Interviewer: How does the starting antibody Fv sit on its target, 8-oxo-dGTP diphosphatase from Alphaproteobacteria?

Target: MTDRRIVYVSAGVLMQPDRTLLVARRPAGKAMAGLWELPGGKIEVGETPEEALVRELREEIAVTVHPAKASPLTFASHAYDNFHLVMPVFLVRDWDGEPTPREGQELKFVAPGDLHDLDAPEADLPLFDFIRDFDKAGGFA

Starting design: VH: EVKLVESGGGLVQPGGSLSLSCAASGFIFDDYGMTWVRQPPGKALEWLALIDDLYYEFTTEYSASVKGRFTISRDNSQSILYLQMNALRAEDSATYYCTRDIGSSGAPEYWGQGTTLTVSS VL: DIQMTQSPASLSVSVGETVTITCRATKNVEFAVAWYQQKQGRSPQLLVYAADRLADGVPSRFSGSGSGTQFSLRINSLQSEDFGNYYCQHTLEAPFTFGGGTKLEIK

Predicted structure:
Amino acid sequence: MTDRRIVYVSAGVLMQPDRTLLVARRPAGKAMAGLWELPGGKIEVGETPEEALVRELREEIAVTVHPAKASPLTFASHAYDNFHLVMPVFLVRDWDGEPTPREGQELKFVAPGDLHDLDAPEADLPLFDFIRDFDKAGGFA
Amino acid sequence: EVKLVESGGGLVQPGGSLSLSCAASGFIFDDYGMTWVRQPPGKALEWLALIDDLYYEFTTEYSASVKGRFTISRDNSQSILYLQMNALRAEDSATYYCTRDIGSSGAPEYWGQGTTLTVSS
Amino acid sequence: DIQMTQSPASLSVSVGETVTITCRATKNVEFAVAWYQQKQGRSPQLLVYAADRLADGVPSRFSGSGSGTQFSLRINSLQSEDFGNYYCQHTLEAPFTFGGGTKLEIK
Repeated sequence: MTDRRIVYVSAGVLMQPDRTLLVARRPAGKAMAGLWELPGGKIEVGETPEEALVRELREEIAVTVHPAKASPLTFASHAYDNFHLVMPVFLVRDWDGEPTPREGQELKFVAPGDLHDLDAPEADLPLFDFIRDFDKAGGFA
Repeated sequence: EVKLVESGGGLVQPGGSLSLSCAASGFIFDDYGMTWVRQPPGKALEWLALIDDLYYEFTTEYSASVKGRFTISRDNSQSILYLQMNALRAEDSATYYCTRDIGSSGAPEYWGQGTTLTVSS
Repeated sequence: DIQMTQSPASLSVSVGETVTITCRATKNVEFAVAWYQQKQGRSPQLLVYAADRLADGVPSRFSGSGSGTQFSLRINSLQSEDFGNYYCQHTLEAPFTFGGGTKLEIK
């Protein structure tokens, strides 16, 4: 069995007081174009997962978050053909700035119960199930 | 320190083929998208092709001017980027640059010194 | 394909002046624009990405602005080392086209 690289990606559940969360649709001309996902990106050398999320939110959607305000929520683990994805996911309830697409993505806020209506990467489906179930259980209250 | 060194340029007749290579060092090669950009003498920069990183499973994109004639590829074990150029034309004469994209923004951040292709009879 | 129209094509200015170079996209590219400097005989260098983010090591006299279809690169207090060619590029979707360039000459 060949050694499989692990790729680390940080993602955020940016949740409004009404318990809707931000999702982003991948722009055309890139892999998995048109799929919806949580905002975030790859963790770079020397970054904590929180630092990576904060950097990606600022770059991708012009939102500023203090790292201490990104609370660990869950993680995703998924095997692709050539790598294994490990994705720490943080809950963010407090940010500065209005989410604004900076890289061609489409942005919207959706309720946890509506996540399963989105076309999403296979790796995100169990994560969306977790978020929906956590909300039903009163976890975001 | 990030380094990109192109090689393989030269003189080729119209209709000929040539392969360029770019030796990369100073970073984890699989983590970055790589791009070829060319510049004809005295003219503007022209984006040619992209091969993406491991996360995007090394998918490729091409400009219309080279699609079907050029093939971008990467040898991730040796950290080498390639450009196979077939059916060469006079208008392909240019300096060819190997580039590495900056993070999630996709903009070429690091550029090699370039290698020059001349296509003439 | 999205085209980038850059102006002016050339500009002759004195050290210490402020210059602005503009770039227009044929389609809304949001903030997905980069700017490059290329000195004579050298490779291009990234100055700005994501419309207004300064690349590492770039002097603060450079700044980018704009969104949608209209973008600018501003150089305050021009220095003698700033002469050369400047290019914009959109990075929204392939093909990632460049502008035609602006030649900046120092008087």

Designer: Numbering each chain sequentially, heavy-chain Asp31 and Asp53 form salt bridges with target Arg5 and Lys42, while heavy-chain Leu54 and Tyr55 cover a hydrophobic patch around target Val7 and Phe83. The light chain lies along the target's Thr100 to Gly104 loop. These structures, and every effect on binding, come from computation rather than experiment.

Interviewer: What does heavy-chain S104Y + light-chain A50K do in the first round?

Designer: Predicted binding is essentially unchanged, so the start remains the baseline. In CDR-H3, tyrosine only grazes the target, as serine did. The CDR-L2 lysine gains salt bridges to target Glu59 and Glu103 but loses a backbone hydrogen bond to Arg102, perhaps an even trade.

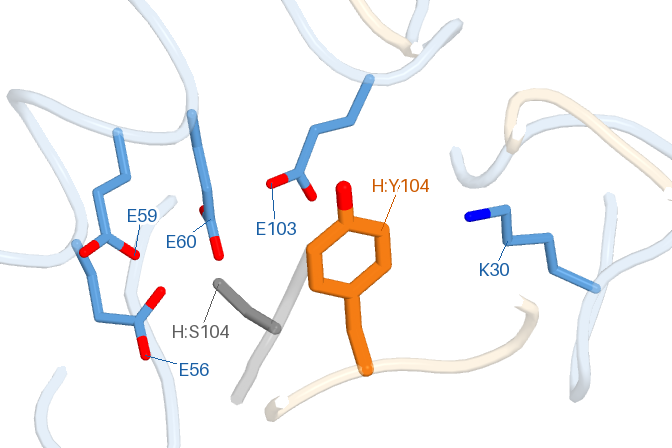
Heavy-chain S104Y, with the old side chain gray, the new one orange, and target residues including Lys30 and Glu103 blue. Only one of the repeated predictions is pictured each time, with dashes for its possible hydrogen bonds; a bond that most other predictions lack is treated as absent in the text.

Interviewer: And heavy-chain E57Q + G106D?

Designer: Computed binding goes up, and both changes enter the baseline. Glutamine removes a CDR-H2 negative charge near target Asp81. In CDR-H3, where glycine had no lasting contact, aspartate pairs with target Lys30. Either electrostatic change could be responsible.

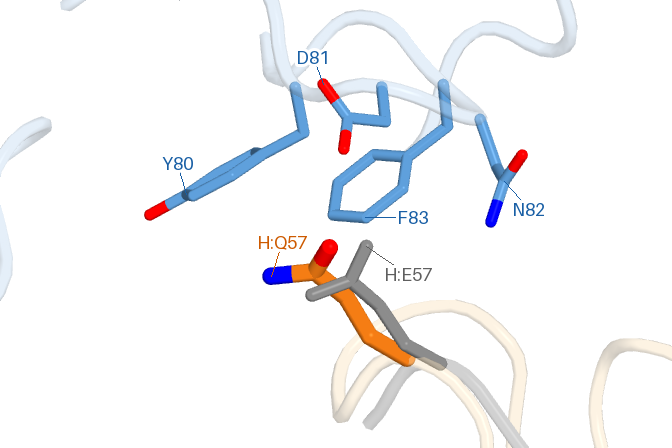
Heavy-chain E57Q beside target Tyr80, Asp81 and Phe83.

Interviewer: What about heavy-chain D31H?

Designer: It is predicted to destabilize the complex greatly and is dropped. This CDR-H1 aspartate pairs with target Arg5 and makes a backbone hydrogen bond to Lys42. The variant cannot be placed reliably, so blaming the lost charge is an inference.

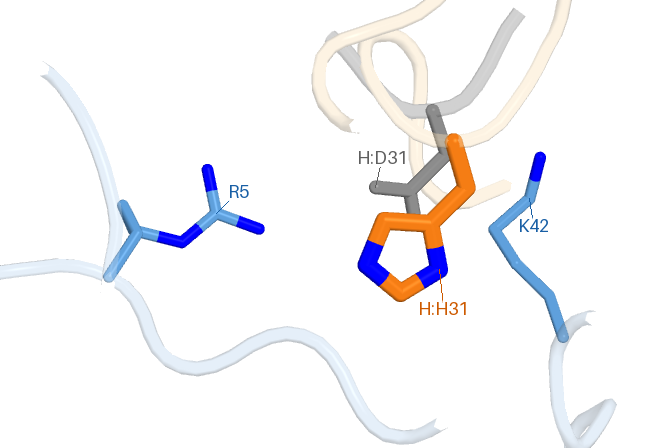
Heavy-chain D31H with target Arg5 and Lys42.

Interviewer: How does light-chain L92V fare?

Designer: It outperforms the baseline in silico and is kept. Leucine and valine both rest against target Gly104 from CDR-L3, so the contacts don't explain the gain.

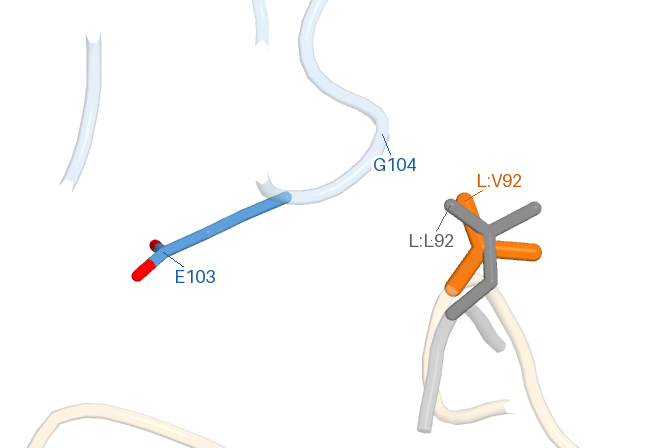
Light-chain L92V near target Glu103 and Gly104.

Interviewer: What comes of heavy-chain D30E + D52N + Y55L?

Designer: Predicted binding is improved, and all three carry forward. The longer glutamate in CDR-H1 reaches a salt bridge with target Arg5. In CDR-H2, asparagine stays peripheral, while leucine keeps tyrosine's packing against target Val9 and Phe83 and trades Leu85 for Lys42. Light-chain Ala32 also gains a backbone hydrogen bond with target Arg102. No single change can take the credit.

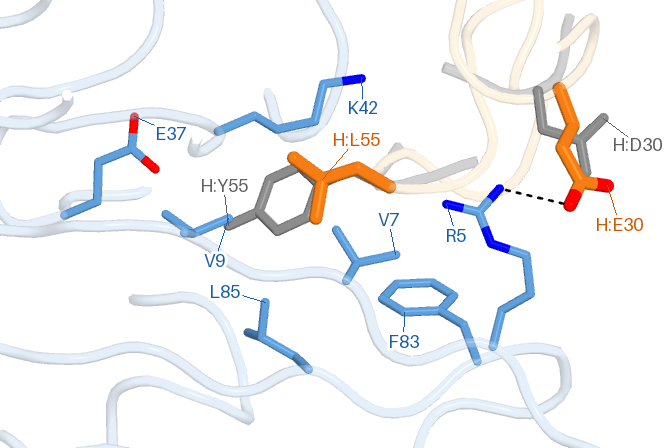
Heavy-chain Y55L and D30E with target Arg5, Val9, Lys42 and Phe83.

Interviewer: And light-chain E30R?

Designer: Computed binding goes down, so the baseline stands. In CDR-L1, arginine loses glutamate's packing against target Arg102 and its hydrogen bond to the Gly104 backbone. The light-chain Ala32 bond also disappears. A long, positive side chain may be unwelcome beside a target arginine.

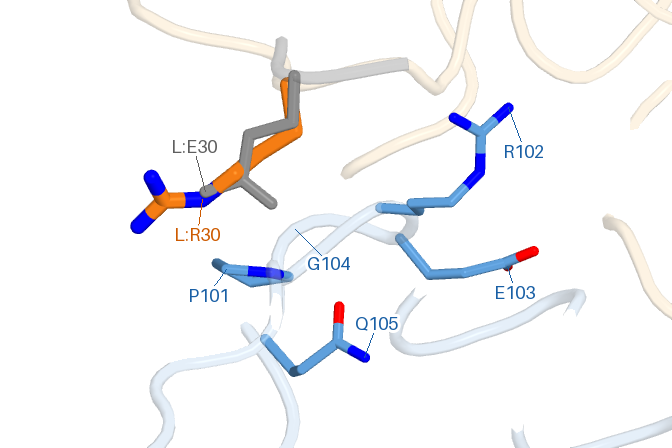
Light-chain E30R beside target Pro101, Arg102 and Gly104.

Interviewer: What happens with heavy-chain L54F + light-chain E93G?

Designer: The pair is expected to hurt badly and is discarded. Phenylalanine meets target Arg5, Val7 and Phe83 as leucine did, and the CDR-L3 position remains marginal. However, heavy-chain Glu30 loses its salt bridge and light-chain Ala32 its hydrogen bond. The ring may disturb its neighbors, or glycine may loosen its loop.

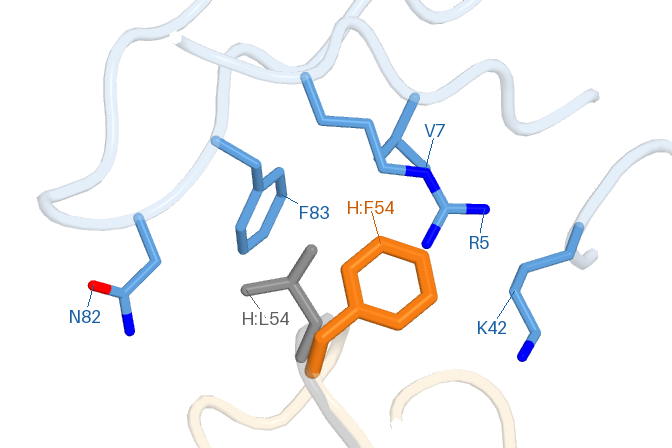
Heavy-chain L54F among target Arg5, Val7 and Phe83.

Interviewer: How about heavy-chain D31V + S104T + light-chain F96K?

Designer: Predicted binding is sharply reduced, and nothing is kept. The changes remove an aspartate paired with target Arg5 and a CDR-L3 ring lying against target Lys30, where lysine might be repelled. The serine had only glancing contacts. Without a trustworthy structure for the variant, the cause stays uncertain.

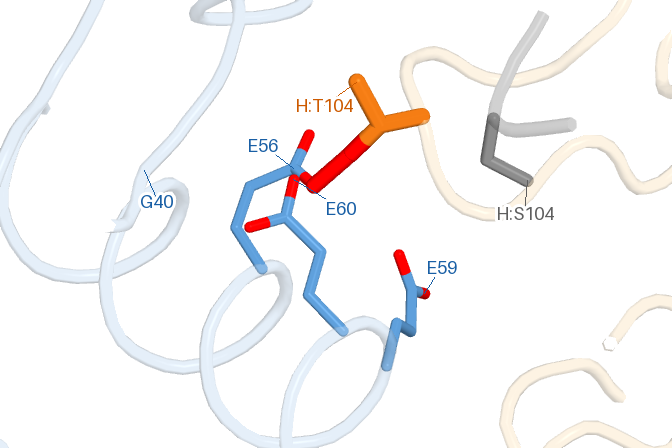
Heavy-chain S104T near target Glu56, Glu59 and Glu60.

Interviewer: And heavy-chain E109L + light-chain V92F + A94G?

Designer: That underperforms severely in silico and is set aside. Heavy-chain position 109, in CDR-H3, has no persistent contact either way. Phenylalanine still touches target Gly104, but glycine loses alanine's backbone hydrogen bond with target Gly29, and CDR-L1 loses bonds to target Arg102. Added bulk or flexibility in CDR-L3 may shift the light chain.

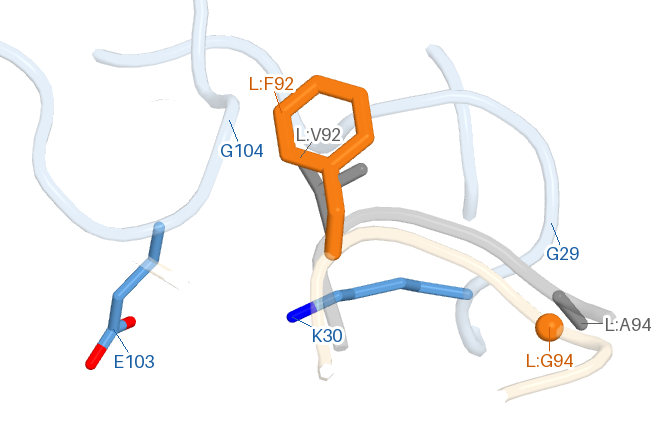
Light-chain V92F and A94G with target Gly29 and Gly104.

Interviewer: What does light-chain E30S do?

Designer: It is predicted to stabilize the complex and joins the baseline. Serine keeps the hydrogen bond to target Gly104 and lies against Arg102 and Glu103 instead of Pro101 and Arg102. A small, uncharged residue may fit better beside the target's glutamate. The light-chain Ala32 bond is lost here too, so it looks dispensable.

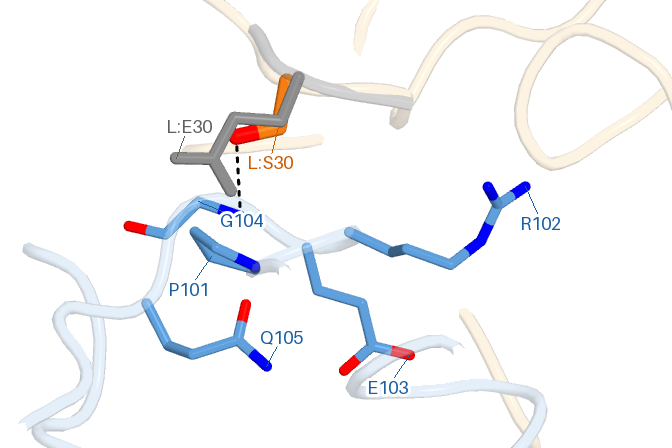
Light-chain E30S beside target Arg102, Glu103 and Gly104.

Interviewer: What about light-chain S30N + D52K?

Designer: Computed binding goes down steeply, and neither stays. Asparagine preserves the bond to target Gly104, but lysine abolishes the CDR-L2 salt bridge with target Arg102, and light-chain Ala50 loses its hydrogen bond to that arginine. The charge reversal is the likelier cause, though it isn't isolated.

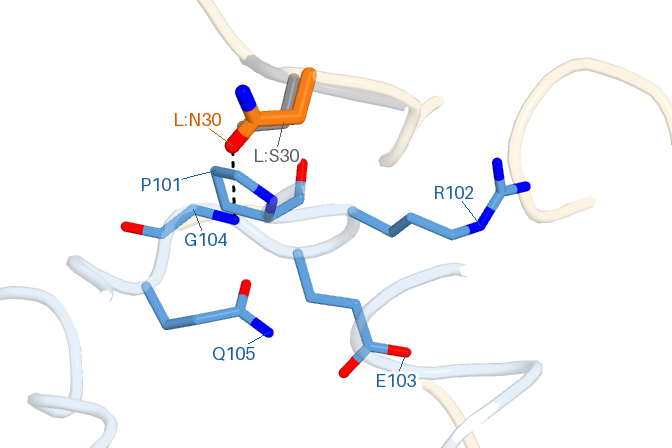
Light-chain S30N near target Pro101, Arg102 and Gly104.

Interviewer: And heavy-chain L54Y?

Designer: It is expected to hurt greatly, so leucine remains. Tyrosine keeps contact with target Arg5, Val7 and Phe83 but loses Asn82. Heavy-chain Glu30 again loses its salt bridge to target Arg5, as with phenylalanine, suggesting that aromatic rings crowd this corner.

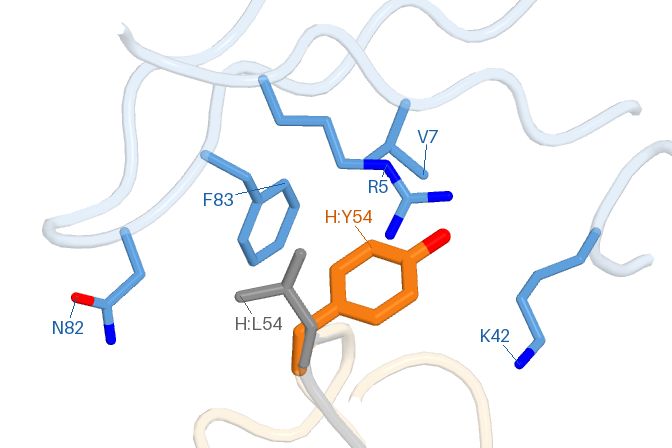
Heavy-chain L54Y with target Arg5, Asn82 and Phe83.

Interviewer: How does the round with heavy-chain Q57M + light-chain R53K go?

Designer: Predicted binding is about the same, leaving the baseline in place. Methionine leans on target Tyr80 just as glutamine does. In CDR-L2, lysine avoids arginine's close approach to the like charges of target Arg58 and Arg102 but gives up packing against Glu59. Those effects may cancel.

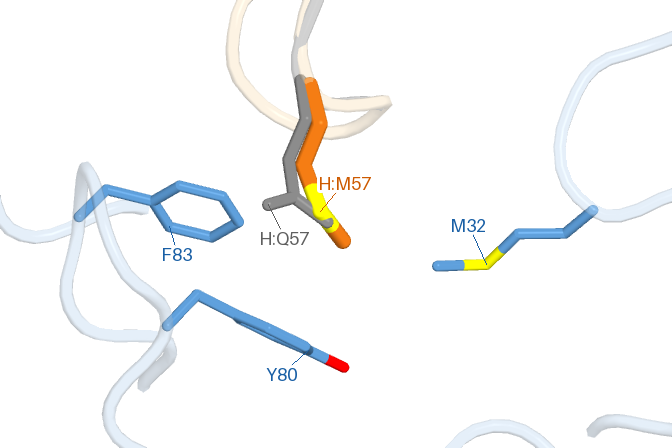
Heavy-chain Q57M beside target Tyr80 and Phe83.

Interviewer: What of heavy-chain T59F + light-chain F31Q + A50D?

Designer: It roughly ties in silico and isn't adopted. The CDR-H2 phenylalanine adds packing against target Lys30 and Ala31, and the CDR-L1 glutamine adds a hydrogen bond to target Arg102. Aspartate keeps alanine's backbone bond but sits near target Glu103, where repulsion could offset those gains.

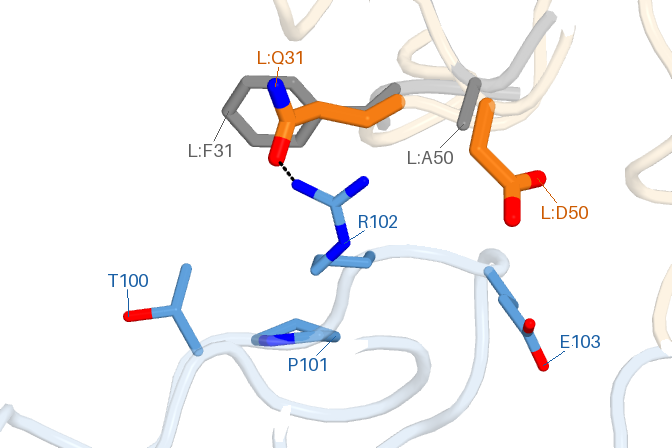
Light-chain F31Q and A50D with target Arg102 and Glu103.

Interviewer: And heavy-chain N52H + light-chain S30L + F31Y?

Designer: Together they are predicted to destabilize the complex strongly, so the baseline holds. Histidine settles against target Ala31, which asparagine only brushed. But leucine loses serine's hydrogen bond to target Gly104, and tyrosine loses phenylalanine's backbone bond with target Arg102. A bulkier CDR-L1 may sit poorly along that loop.

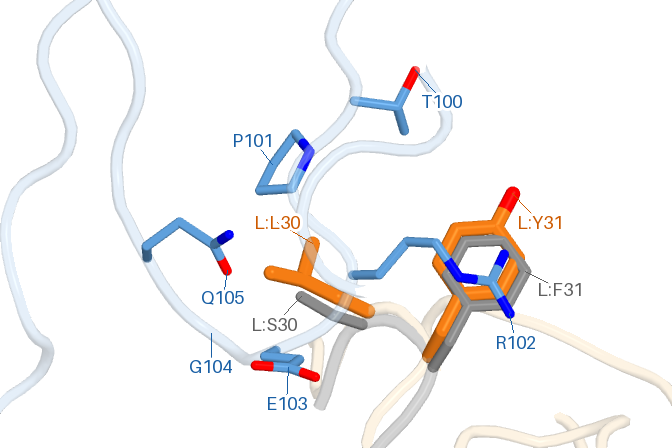
Light-chain S30L and F31Y along target Thr100 to Gln105.

Interviewer: What happens with light-chain S30A?

Designer: Computed binding holds about level, and serine stays. Alanine still touches target Arg102 but lacks the Glu103 contact and Gly104 hydrogen bond. That suggests small size matters more here than the hydroxyl.

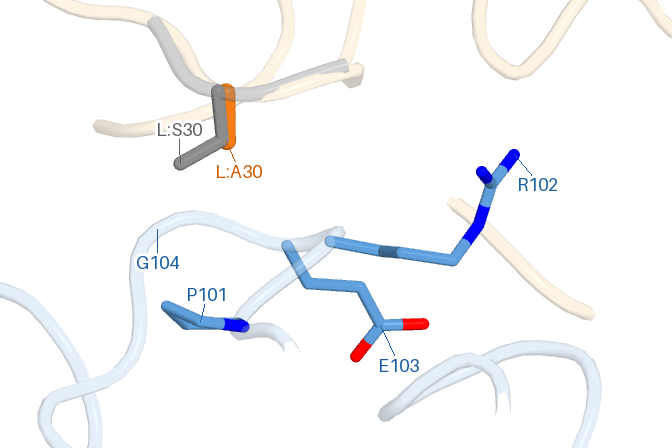
Light-chain S30A near target Arg102, Glu103 and Gly104.

Interviewer: And heavy-chain D31W?

Designer: Predicted binding is greatly reduced, so aspartate is retained. Tryptophan keeps the backbone bond to target Lys42 and adds packing against Val7 and Lys42, yet loses the Arg5 salt bridge. As with histidine and the variant containing valine, the missing negative charge is a plausible cause.

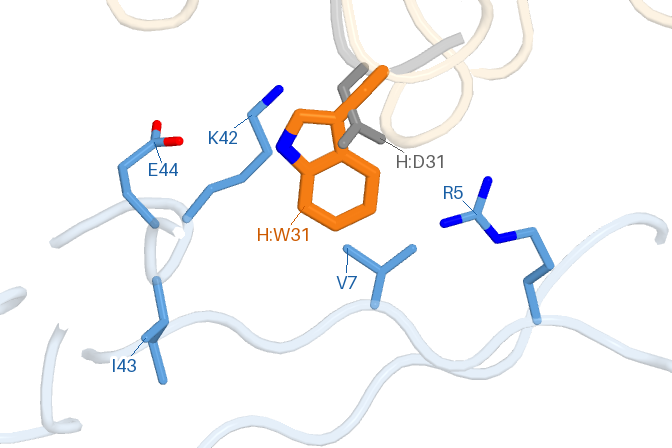
Heavy-chain D31W among target Arg5, Val7 and Lys42.

Interviewer: Which design is best overall?

Designer: The one carrying heavy-chain D30E + D52N + Y55L + E57Q + G106D and light-chain E30S + L92V. It far outperforms the start in silico, with a confidently predicted interface.

Final design: VH: EVKLVESGGGLVQPGGSLSLSCAASGFIFEDYGMTWVRQPPGKALEWLALINDLLYQFTTEYSASVKGRFTISRDNSQSILYLQMNALRAEDSATYYCTRDIGSSDAPEYWGQGTTLTVSS VL: DIQMTQSPASLSVSVGETVTITCRATKNVSFAVAWYQQKQGRSPQLLVYAADRLADGVPSRFSGSGSGTQFSLRINSLQSEDFGNYYCQHTVEAPFTFGGGTKLEIK

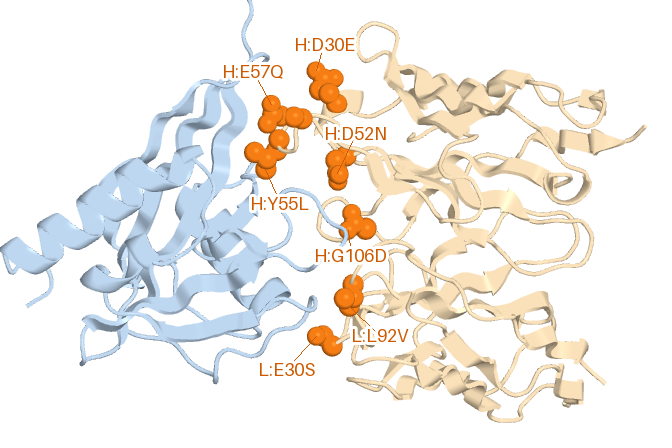
The final complex, with the target pale blue, the binder pale orange, and side chains that differ from the start as orange spheres.

Interviewer: So what does this target want from a binder?

Designer: The predictions favor acidic side chains facing its basic ones: heavy-chain Glu30 and especially Asp31 at target Arg5, heavy-chain Asp53 at target Lys42, heavy-chain Asp106 at target Lys30, and light-chain Asp52 at target Arg102. The favored design covers the hydrophobic patch with leucines at heavy-chain 54 and 55 and keeps heavy-chain 57 neutral. A small residue at light-chain 30 and valine at light-chain 92 suit the loop around target Gly104.

They argue against replacing heavy-chain Asp31, putting an aromatic ring at heavy-chain 54, or placing arginine at light-chain 30. More tentatively, since those changes came in groups, they favor preserving the backbone hydrogen bonds from light-chain 31 and 94 to target Arg102 and Gly29.